Editing a nanobody against a FeoA domain protein

The surface this nanobody covers on the FeoA domain protein of Fannyhessea vaginae consists of strands, adjoining loops and parts of the neighbouring helices. It offers exposed backbone for hydrogen bonding, along with a mix of hydrophobic and polar side chains. All structures and binding effects described here are computed, and none has been measured.

Target sequence: MQQNKTVEIHGMSGDCMPLSFMREGSVCRVCAVRGNDDTKHHITSLGFVDGALVEIISKLSGSVIVRIKGTTFGIGSEIARRIYVH

Starting nanobody (VHH, 123 residues): EVQLLESGGGEVQPGGSLRLSCAASGFTFSSYYMSWYRQAPGKQREWVSTIDYGGTTYYAESVKGRFTISRDNAKNTLYLQMSSLRAEDTAVYYCAKNPPEIWSLDGGPFEYWGQGTLVTVKP

Modelled complex:
């Protein structure tokens, strides 16, 4: 009966959306990080790696406050739109 | 080389005001988010405030309404105007350069931060 309603409508493109689109209070998983090599390295070094859990704490003027691996970060809009989650 | 030099600390009475400055060099100042952190003796470093490159400001709840972060991109200088100071504001204050559009709300600055300036609010 209980369906896997989770991350997957049809699991595809839509299955990954920019972090900035998630609602406050959501918990999601990283599916991709986009950008040039330096940007990707910075983002992944903070713990934004494939499958990592991200908790959306709050959103302010395009910035997102998130918790990942027990640490709380503020993420500006340009970076937030490069982090894809589902 | 990134250099951050804080100044403006000192002793002040409760309820007083101080303005901290941070002279920055070695990077394109206007392109980065900048933050203030502080560390009281025996305590973990805590986030105080952040300002983005567009001037949007963020504050820790404990200082909201009393502290104002600002920047002067022409002078490569970050400021923290502190008012209504309390004994619990006594700490070494650090200027920090953030990675692009990311800052820590706990755990302190990532890579680049100054030597700090001491603010003492007399009991």
């Amino acid at each position: 009966m209980q369906q896997n309603k989770t991350v997957e409508i049809h699991g595809m493109s839509g299955d990954c959306m920019p972090l900035s689109f998630m609602r406050e209070g959501s918990v999601c998983r990283v599916c991709a990080v986009r950008g040039n090599d330096d940007t990707k390295h910075h983002i992944t070094s903070l713990g934004f790696v494939d499958g990592a859990l991200v908790e959306i704490i709050s959103k302010l003027s395009g910035s997102v406050i998130v918790r990942i691996k027990g640490t709380t970060f503020g993420i500006g809009s340009e970076i937030a739109r490069r982090i894809y989650v589902h | 080389e990134v250099q951050l030099l804080e100044s403006g600390g000192g002793e002040v009475q409760p309820g007083g005001s101080l303005r901290l400055s941070c002279a920055a060099s070695g990077f394109t100042f206007s392109s980065y988010y900048m933050s203030w952190y502080r560390q009281a003796p025996g305590k973990q470093r805590e986030w105080v405030s952040t300002i983005d490159y567009g001037g949007t400001t963020y504050y820790a709840e404990s200082v909201k309404g009393r502290f104002t972060i600002s920047r002067d991109n022409a002078k490569n200088t970050l400021y923290l105007q502190m008012s209504s100071l309390r004994a619990e504001d006594t700490a070494v204050y650090y200027c920090a350069k953030n990675p692009p559009e990311i800052w820590s709300l706990d755990g302190g600055p990532f890579e680049y931060w100054g030597q700090g300036t001491l603010v003492t609010v007399k009991p």

Residues are numbered sequentially along each chain, not by an antibody scheme. At the start, the binder's CDR3 loop runs alongside target residues T72 to G76, while Y33 in its CDR1 and Y58 in its CDR2 also meet the target. Each step edits the parent sequence, meaning the best binder so far.

Step 1. Is the interaction with the target likely to be reinforced by Y33->F + I102->N?

Prediction: No, it is likely left about as is, and the parent sequence stays. Binder F33 rests against target G76 just as the tyrosine does. In CDR3, I102 lies among target L46, I75 and I79, whereas asparagine keeps only L46 and adds a hydrogen bond to target H42. The backbone of binder P100 also bonds to H42, while binder E101 loses its bond to the target I79 backbone. New polar contacts may offset the lost packing.

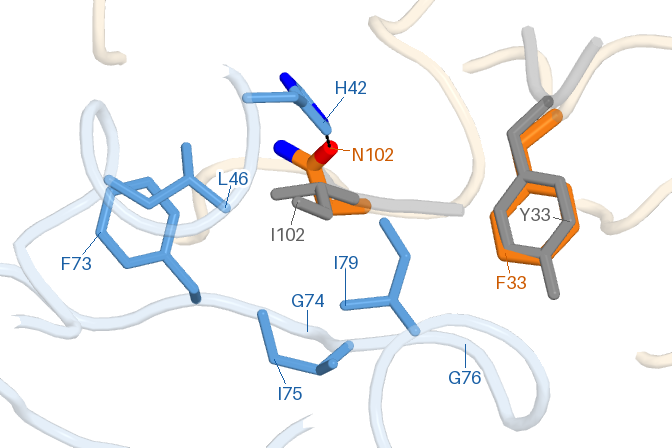
I102->N + Y33->F near target H42, L46, G76 and I79, with old side chains gray, new ones orange and target residues blue. Each close-up shows one of several predicted models, with close polar atoms joined by dashes; a bond that most other predictions lack is treated as absent in the text.

Step 2. Does the Y53->V + D106->G variant lose or gain affinity relative to the parent sequence?

Prediction: It loses a great deal of affinity and is dropped. In the parent, Y53 in CDR2 has no lasting contact with the target, but D106 in CDR3 sits against target T72 and hydrogen bonds to its backbone. The variant cannot be reliably placed on the target. Glycine would remove that side chain and loosen the loop, a plausible cause, though the two edits are not separated.

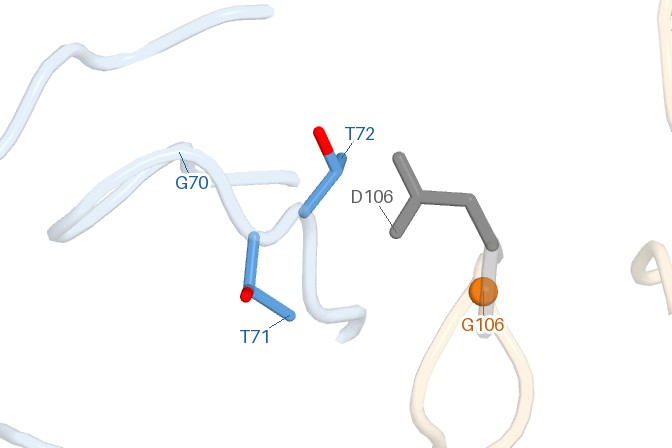
D106->G beside target G70, T71 and T72.

Step 3. How does S104->N + E111->S fare against the target compared with the parent sequence?

Prediction: It fares better, and both CDR3 edits are carried forward. Binder residue 104 leans on target F73 before and after, and residue 111 makes no steady contact in either form. The visible gain is nearby, where binder D106 adds a hydrogen bond to target T72. The loop may settle more favorably, but neither edit can be credited alone.

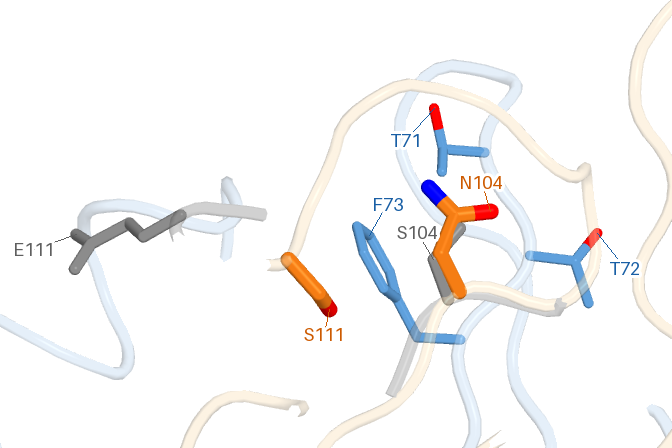
S104->N + E111->S, shown with target T71, T72 and F73.

Step 4. Could D106->R weaken the interaction with the target?

Prediction: Yes, it likely weakens it severely, so the parent is kept. Binder D106 fits against target T71 and T72 and hydrogen bonds with T72, including its backbone. With arginine, no dependable bound arrangement emerges. Aspartate is short, negative and accepts hydrogen bonds, while arginine is long, positive and donates them, so it probably cannot do the same job here.

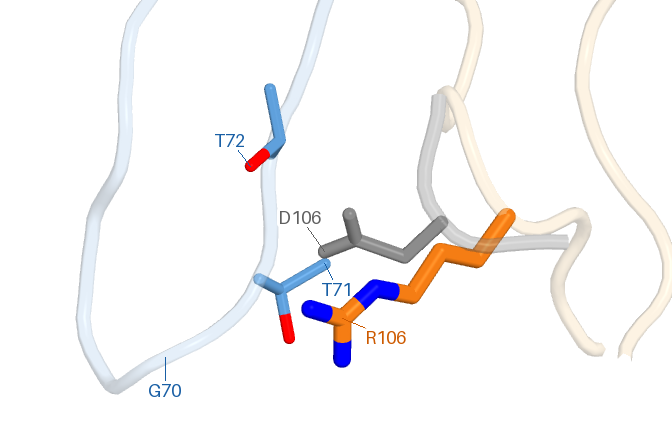
D106->R next to target G70, T71 and T72.

Step 5. Would the E101->G variant outcompete the parent sequence for the target?

Prediction: Yes, plausibly it would, and it becomes the parent. In CDR3, E101 lies against target G76, E78 and I79 and bonds to the backbone of target S77 through I79. Glycine keeps only the main-chain hydrogen bond with G76, but binder Y33 and Y53 now bond to target E78. Removing the glutamate may relieve repulsion between negative charges and open E78 to the tyrosines. A side chain rich in contacts can still carry a cost.

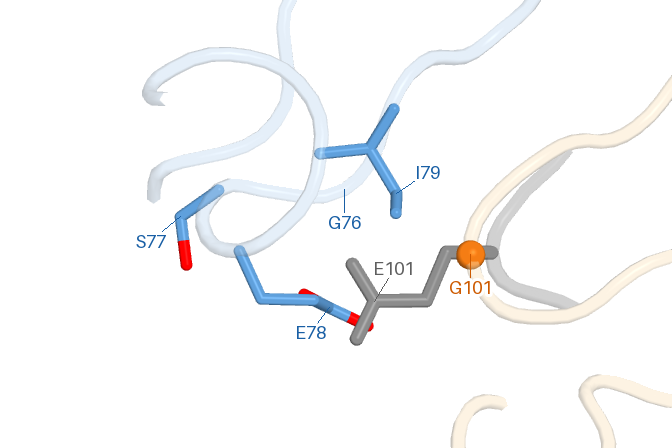
E101->G alongside target G76, S77, E78 and I79.

Step 6. How would Y53->T + P109->I change the binder's engagement with the target?

Prediction: It strengthens engagement, and both edits join the parent. Threonine at binder position 53 gives up the tyrosine's packing and hydrogen bond with target E78. In CDR3, I109 grazes target T71, where proline has no steady contact, and binder N104 gains a bond to the target T72 backbone. Replacing a rigid proline may let the loop sit closer to the strand, although the effect of each edit is unknown.

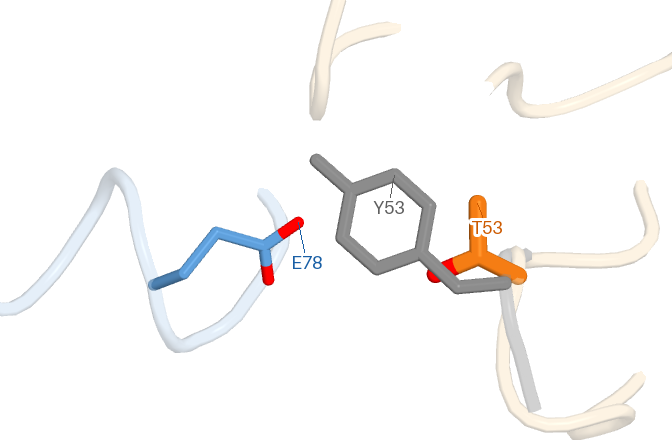
Y53->T, shown with target E78.

Step 7. Is W103->Q + L105->I likely to reinforce the interaction?

Prediction: No, it is likely badly undermined, and the edits are discarded. In the parent's CDR3, W103 covers target S63, I65 and G74, and L105 meets target I65, T72 and F73. Their backbones pair with G74 and T72 respectively. The variant has no trustworthy placement. Glutamine lacks the broad aromatic face, and isoleucine branches closer to the backbone than leucine, so either could spoil the fit.

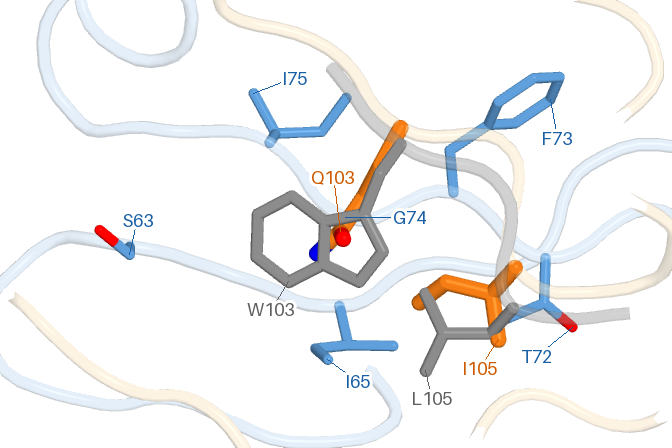
W103->Q + L105->I with target S63, I65 and T72 through I75.

Step 8. Relative to the parent sequence, does T56->I gain or lose affinity?

Prediction: Neither a clear gain nor a loss, so threonine stays. This CDR2 position only brushes target S61 with either side chain. It seems to lie at the rim of the interface, where added hydrophobic surface has little to bury itself against.

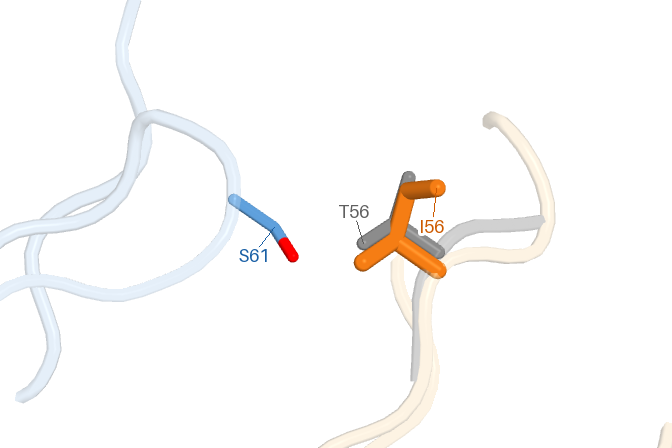
T56->I near target S61.

Step 9. How does G101->M + D106->L fare compared with the parent sequence?

Prediction: It fares far worse and is set aside. In the parent, binder G101 pairs with the backbone of target G76, and binder D106 bonds to the backbone of target T72. No convincing complex is found for the variant. Leucine's side chain cannot hydrogen bond, and methionine restores bulk where its removal helped, so both edits are suspects.

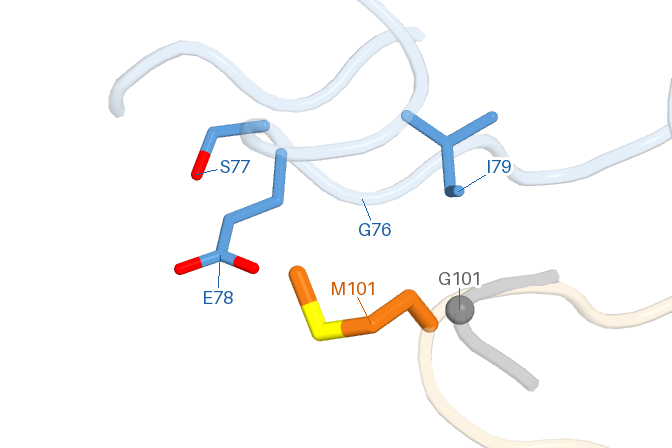
G101->M beside target G76 through I79.

Step 10. Could P100->N + L105->K weaken the interaction?

Prediction: Yes, it likely weakens it greatly, and the parent stands. Binder P100 in CDR3 only skims target I79, whereas binder L105 nestles against target I65, T72 and F73. The variant's position on the target is uncertain. Lysine would put a charge into a largely hydrophobic spot, and losing proline might also change the loop's shape.

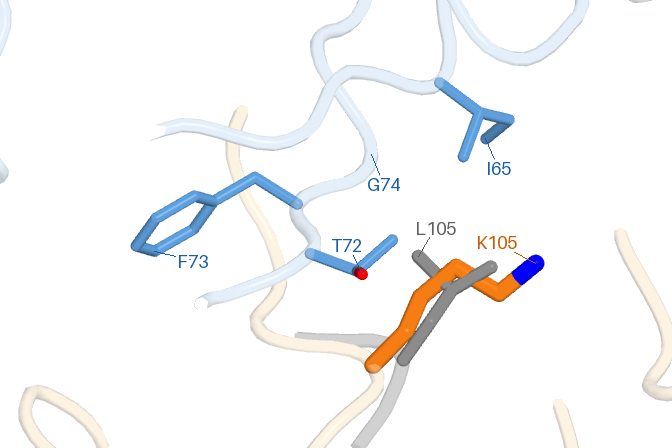
L105->K with target I65, T72, F73 and G74.

Step 11. Would Y58->S + F110->V outcompete the parent sequence?

Prediction: No, plausibly it would lose by a wide margin, and it is not kept. Binder Y58 lies against target L60 and S63 and hydrogen bonds to S63, while serine hardly reaches L60. In CDR3, F110 contacts target L46 and F73, and valine holds neither. Binder W103 also slips from target S63 and I65, and binder N104 loses its bond to target T72. The smaller side chains seem too short to support the interface at its flanks.

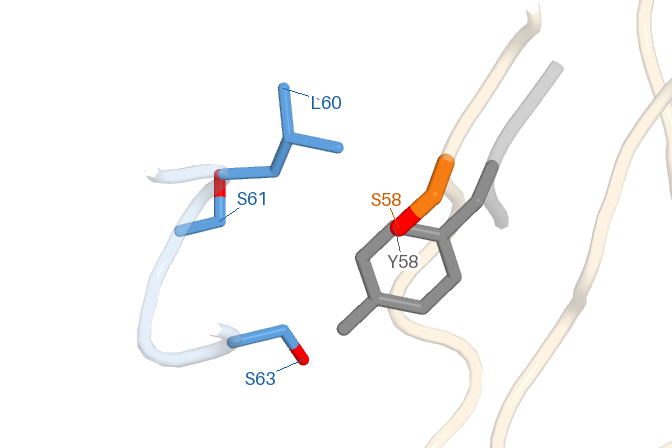
Y58->S near target L60, S61 and S63.

Step 12. How would Y33->L + W103->H change engagement with the target?

Prediction: It weakens engagement sharply, leaving the parent unchanged. Binder Y33 rests on target G76 and bonds to target E78, while binder W103 spans target S63, I65 and G74. The variant yields no reliable pose to inspect. Leucine has no hydroxyl and histidine is smaller than tryptophan, but this pair cannot show which difference matters more.

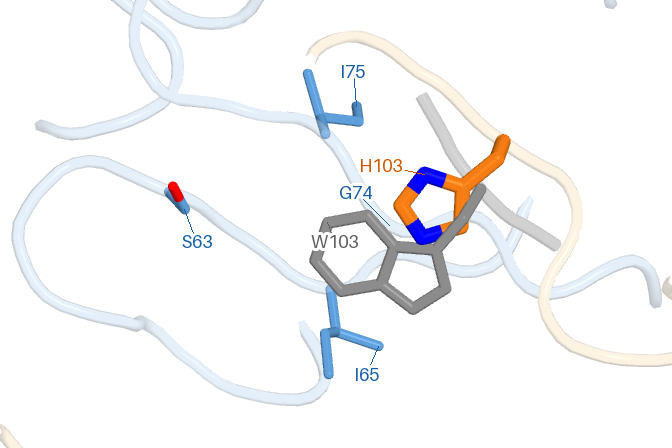
W103->H with target S63, I65, G74 and I75.

Step 13. Is the interaction likely to be reinforced by G101->A + D106->Y?

Prediction: No, it is likely heavily undermined, and neither edit is retained. The parent's links from binder G101 to target G76 and from binder D106 to target T72 cannot be followed in the variant, whose placement is unresolved. Alanine adds only a methyl group, while tyrosine swaps a compact acid for a large ring. Earlier replacements of D106 point toward that swap, though alanine may contribute.

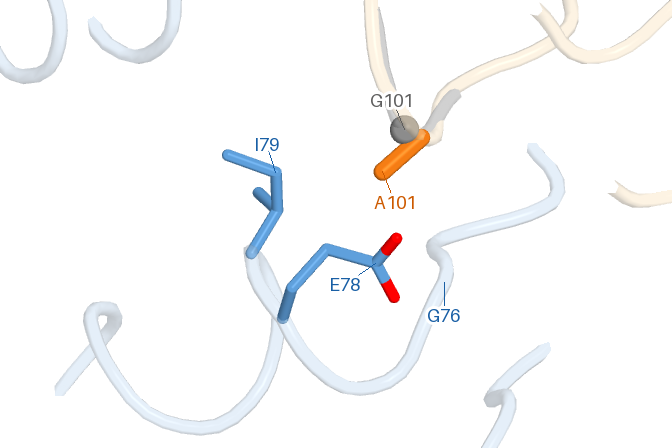
G101->A next to target G76, E78 and I79.

Step 14. Does T56->R lose or gain affinity against the parent sequence?

Prediction: Neither, to any clear degree, and the parent remains. Where binder T56 lightly touches target S61, arginine settles against it and hydrogen bonds to its backbone. A bond at the rim may earn too little to repay the cost of displacing water and restraining a long side chain.

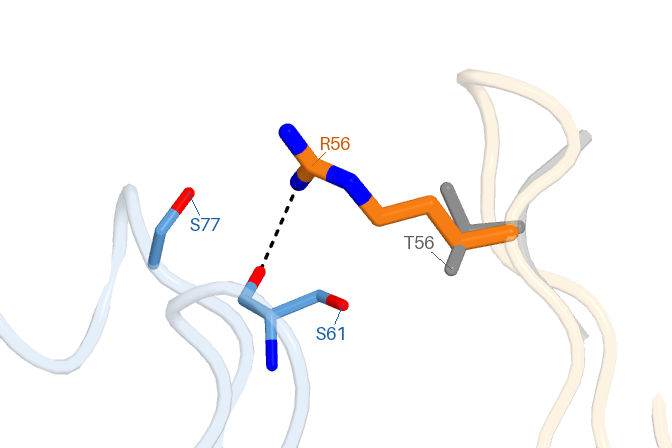
T56->R with target S61 and S77.

Step 15. Briefly, how does W103->Q + L105->Y fare compared with the parent sequence?

Prediction: It fares much worse and is dropped. Binder W103 and L105 normally share target I65 and pair with the target strand, but this variant finds no well-defined seat. An aromatic ring at 105 does not rescue glutamine at 103, and it may itself be too large for the space that leucine fills.

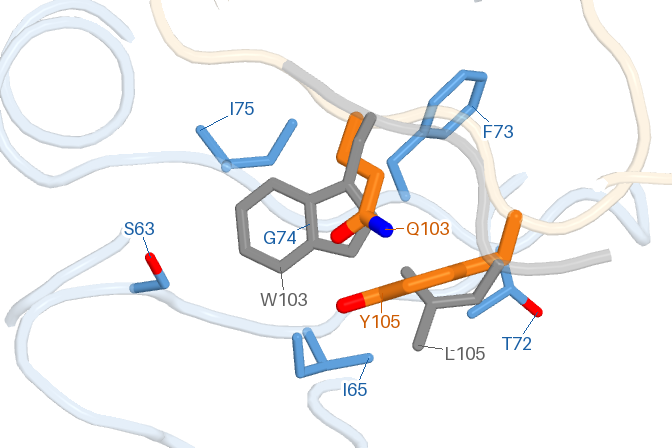
W103->Q + L105->Y with target S63, I65 and T72 through I75.

Step 16. Could Y33->H weaken the interaction with the target?

Prediction: Yes, it likely weakens it greatly, so tyrosine stays. Histidine keeps neither the contact with target G76 nor the bond to target E78. Binder I102 also parts from target I79, and binder W103 from target S63. Since phenylalanine is tolerated in step 1, albeit in another background and with a second edit, the larger, more hydrophobic ring may matter as well as the hydroxyl.

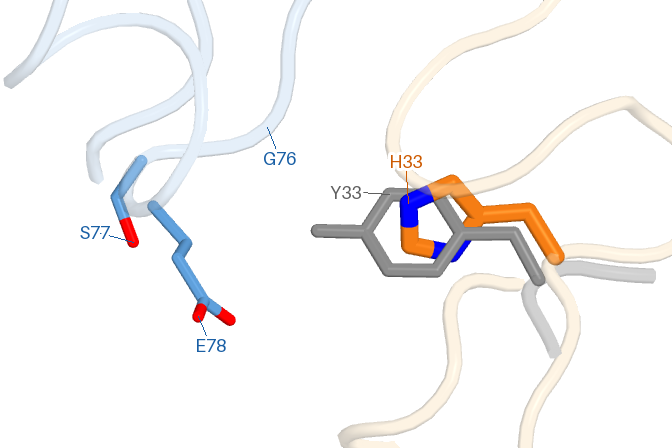
Y33->H near target G76, S77 and E78.

Step 17. Would G101->E + N104->S outcompete the parent sequence?

Prediction: No, plausibly it would lose, and the parent is kept. Both edits restore starting residues. Binder E101 regains contact with target G76, E78 and I79, but binder Y33 loses its bond to E78. Binder S104 lacks asparagine's bond to the target T72 backbone and only grazes target T72 and F73. Contacts of binder P99 with target H42 and binder I102 with target F73 also disappear. This fits the idea that glutamate competes with Y33, though serine may share the cost.

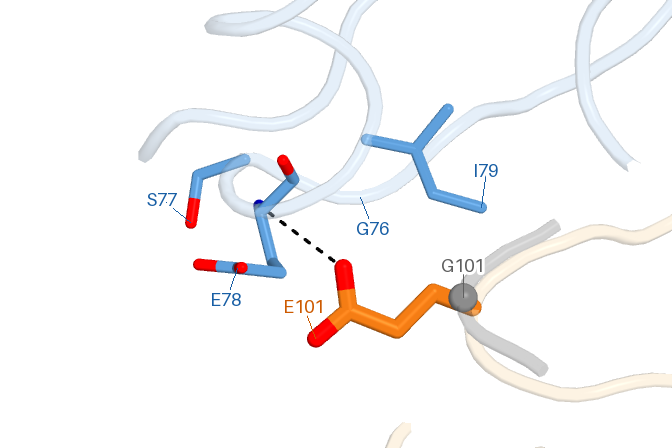
G101->E alongside target G76 through I79.

Step 18. How would N104->M + I109->S change the binder's engagement?

Prediction: It weakens engagement and is not carried forward. Binder M104 still lies against target F73 but loses the side-chain bond to the target T72 backbone, and binder S109 gives up the faint contact with target T71. Binder I102 and W103 lose touch with target F73 and S63 respectively. The missing hydrogen bond may loosen the loop, but the edits are not tested apart.

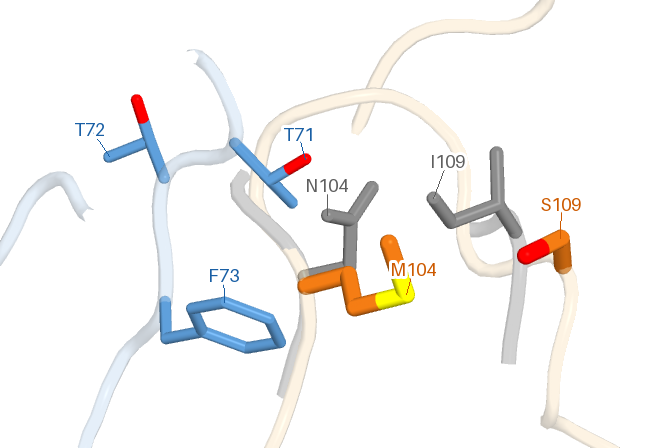
N104->M + I109->S with target T71, T72 and F73.

Step 19. Is W103->H likely to reinforce the interaction with the target?

Prediction: No, it is likely severely undermined, and tryptophan stays. Binder H103 keeps the backbone pairing and contact with target G74 but no longer reaches target S63 or I65. Binder Y58 also loses its hold on S63, and new contacts between binder P100 and target H42 do not compensate. This single edit suggests that backbone pairing needs the support of tryptophan's large ring system.

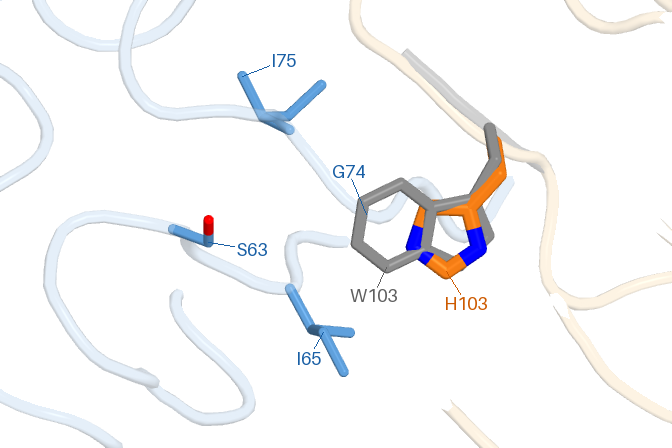
W103->H beside target S63, I65, G74 and I75.

The best design overall is the parent sequence reached in step 6. It carries Y53->T + E101->G + S104->N + P109->I + E111->S and is predicted to bind far better than the start, with a confidently modelled interface.

Final sequence: EVQLLESGGGEVQPGGSLRLSCAASGFTFSSYYMSWYRQAPGKQREWVSTIDTGGTTYYAESVKGRFTISRDNAKNTLYLQMSSLRAEDTAVYYCAKNPPGIWNLDGGIFSYWGQGTLVTVKP

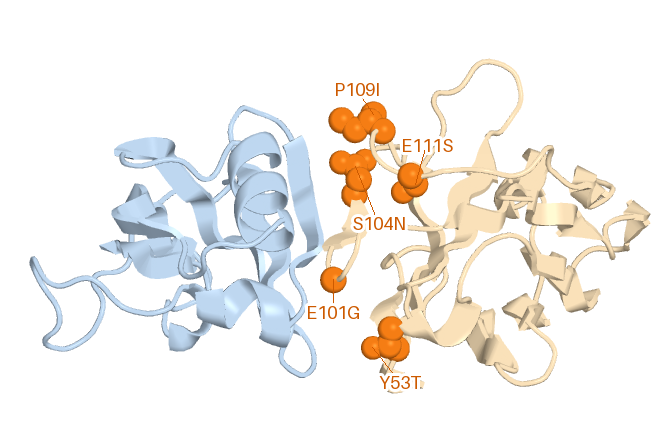
The whole final complex, with the target pale blue, the binder pale orange and side chains that differ from the start as orange spheres.

For this target, the predictions favor a CDR3 whose backbone at 101, 103 and 105 pairs with target G76, G74 and T72, surrounded by hydrophobic side chains. Binder W103 and L105 cover target I65, while binder I102 and F110 meet target L46 and F73. Short polar side chains, asparagine at binder 104 and especially aspartate at 106, suit the backbone of target T72. Glycine is favored at binder 101, and tyrosines at binder 33 and 58 reach target E78 and S63.

The predictions argue against replacing binder D106, putting histidine at 33 or 103, or returning glutamate to 101. Paired edits also caution, less directly, against changing binder L105 or shrinking Y58 and F110. Binder position 56 tolerates both a hydrophobic and a charged replacement, with no clear predicted benefit from either.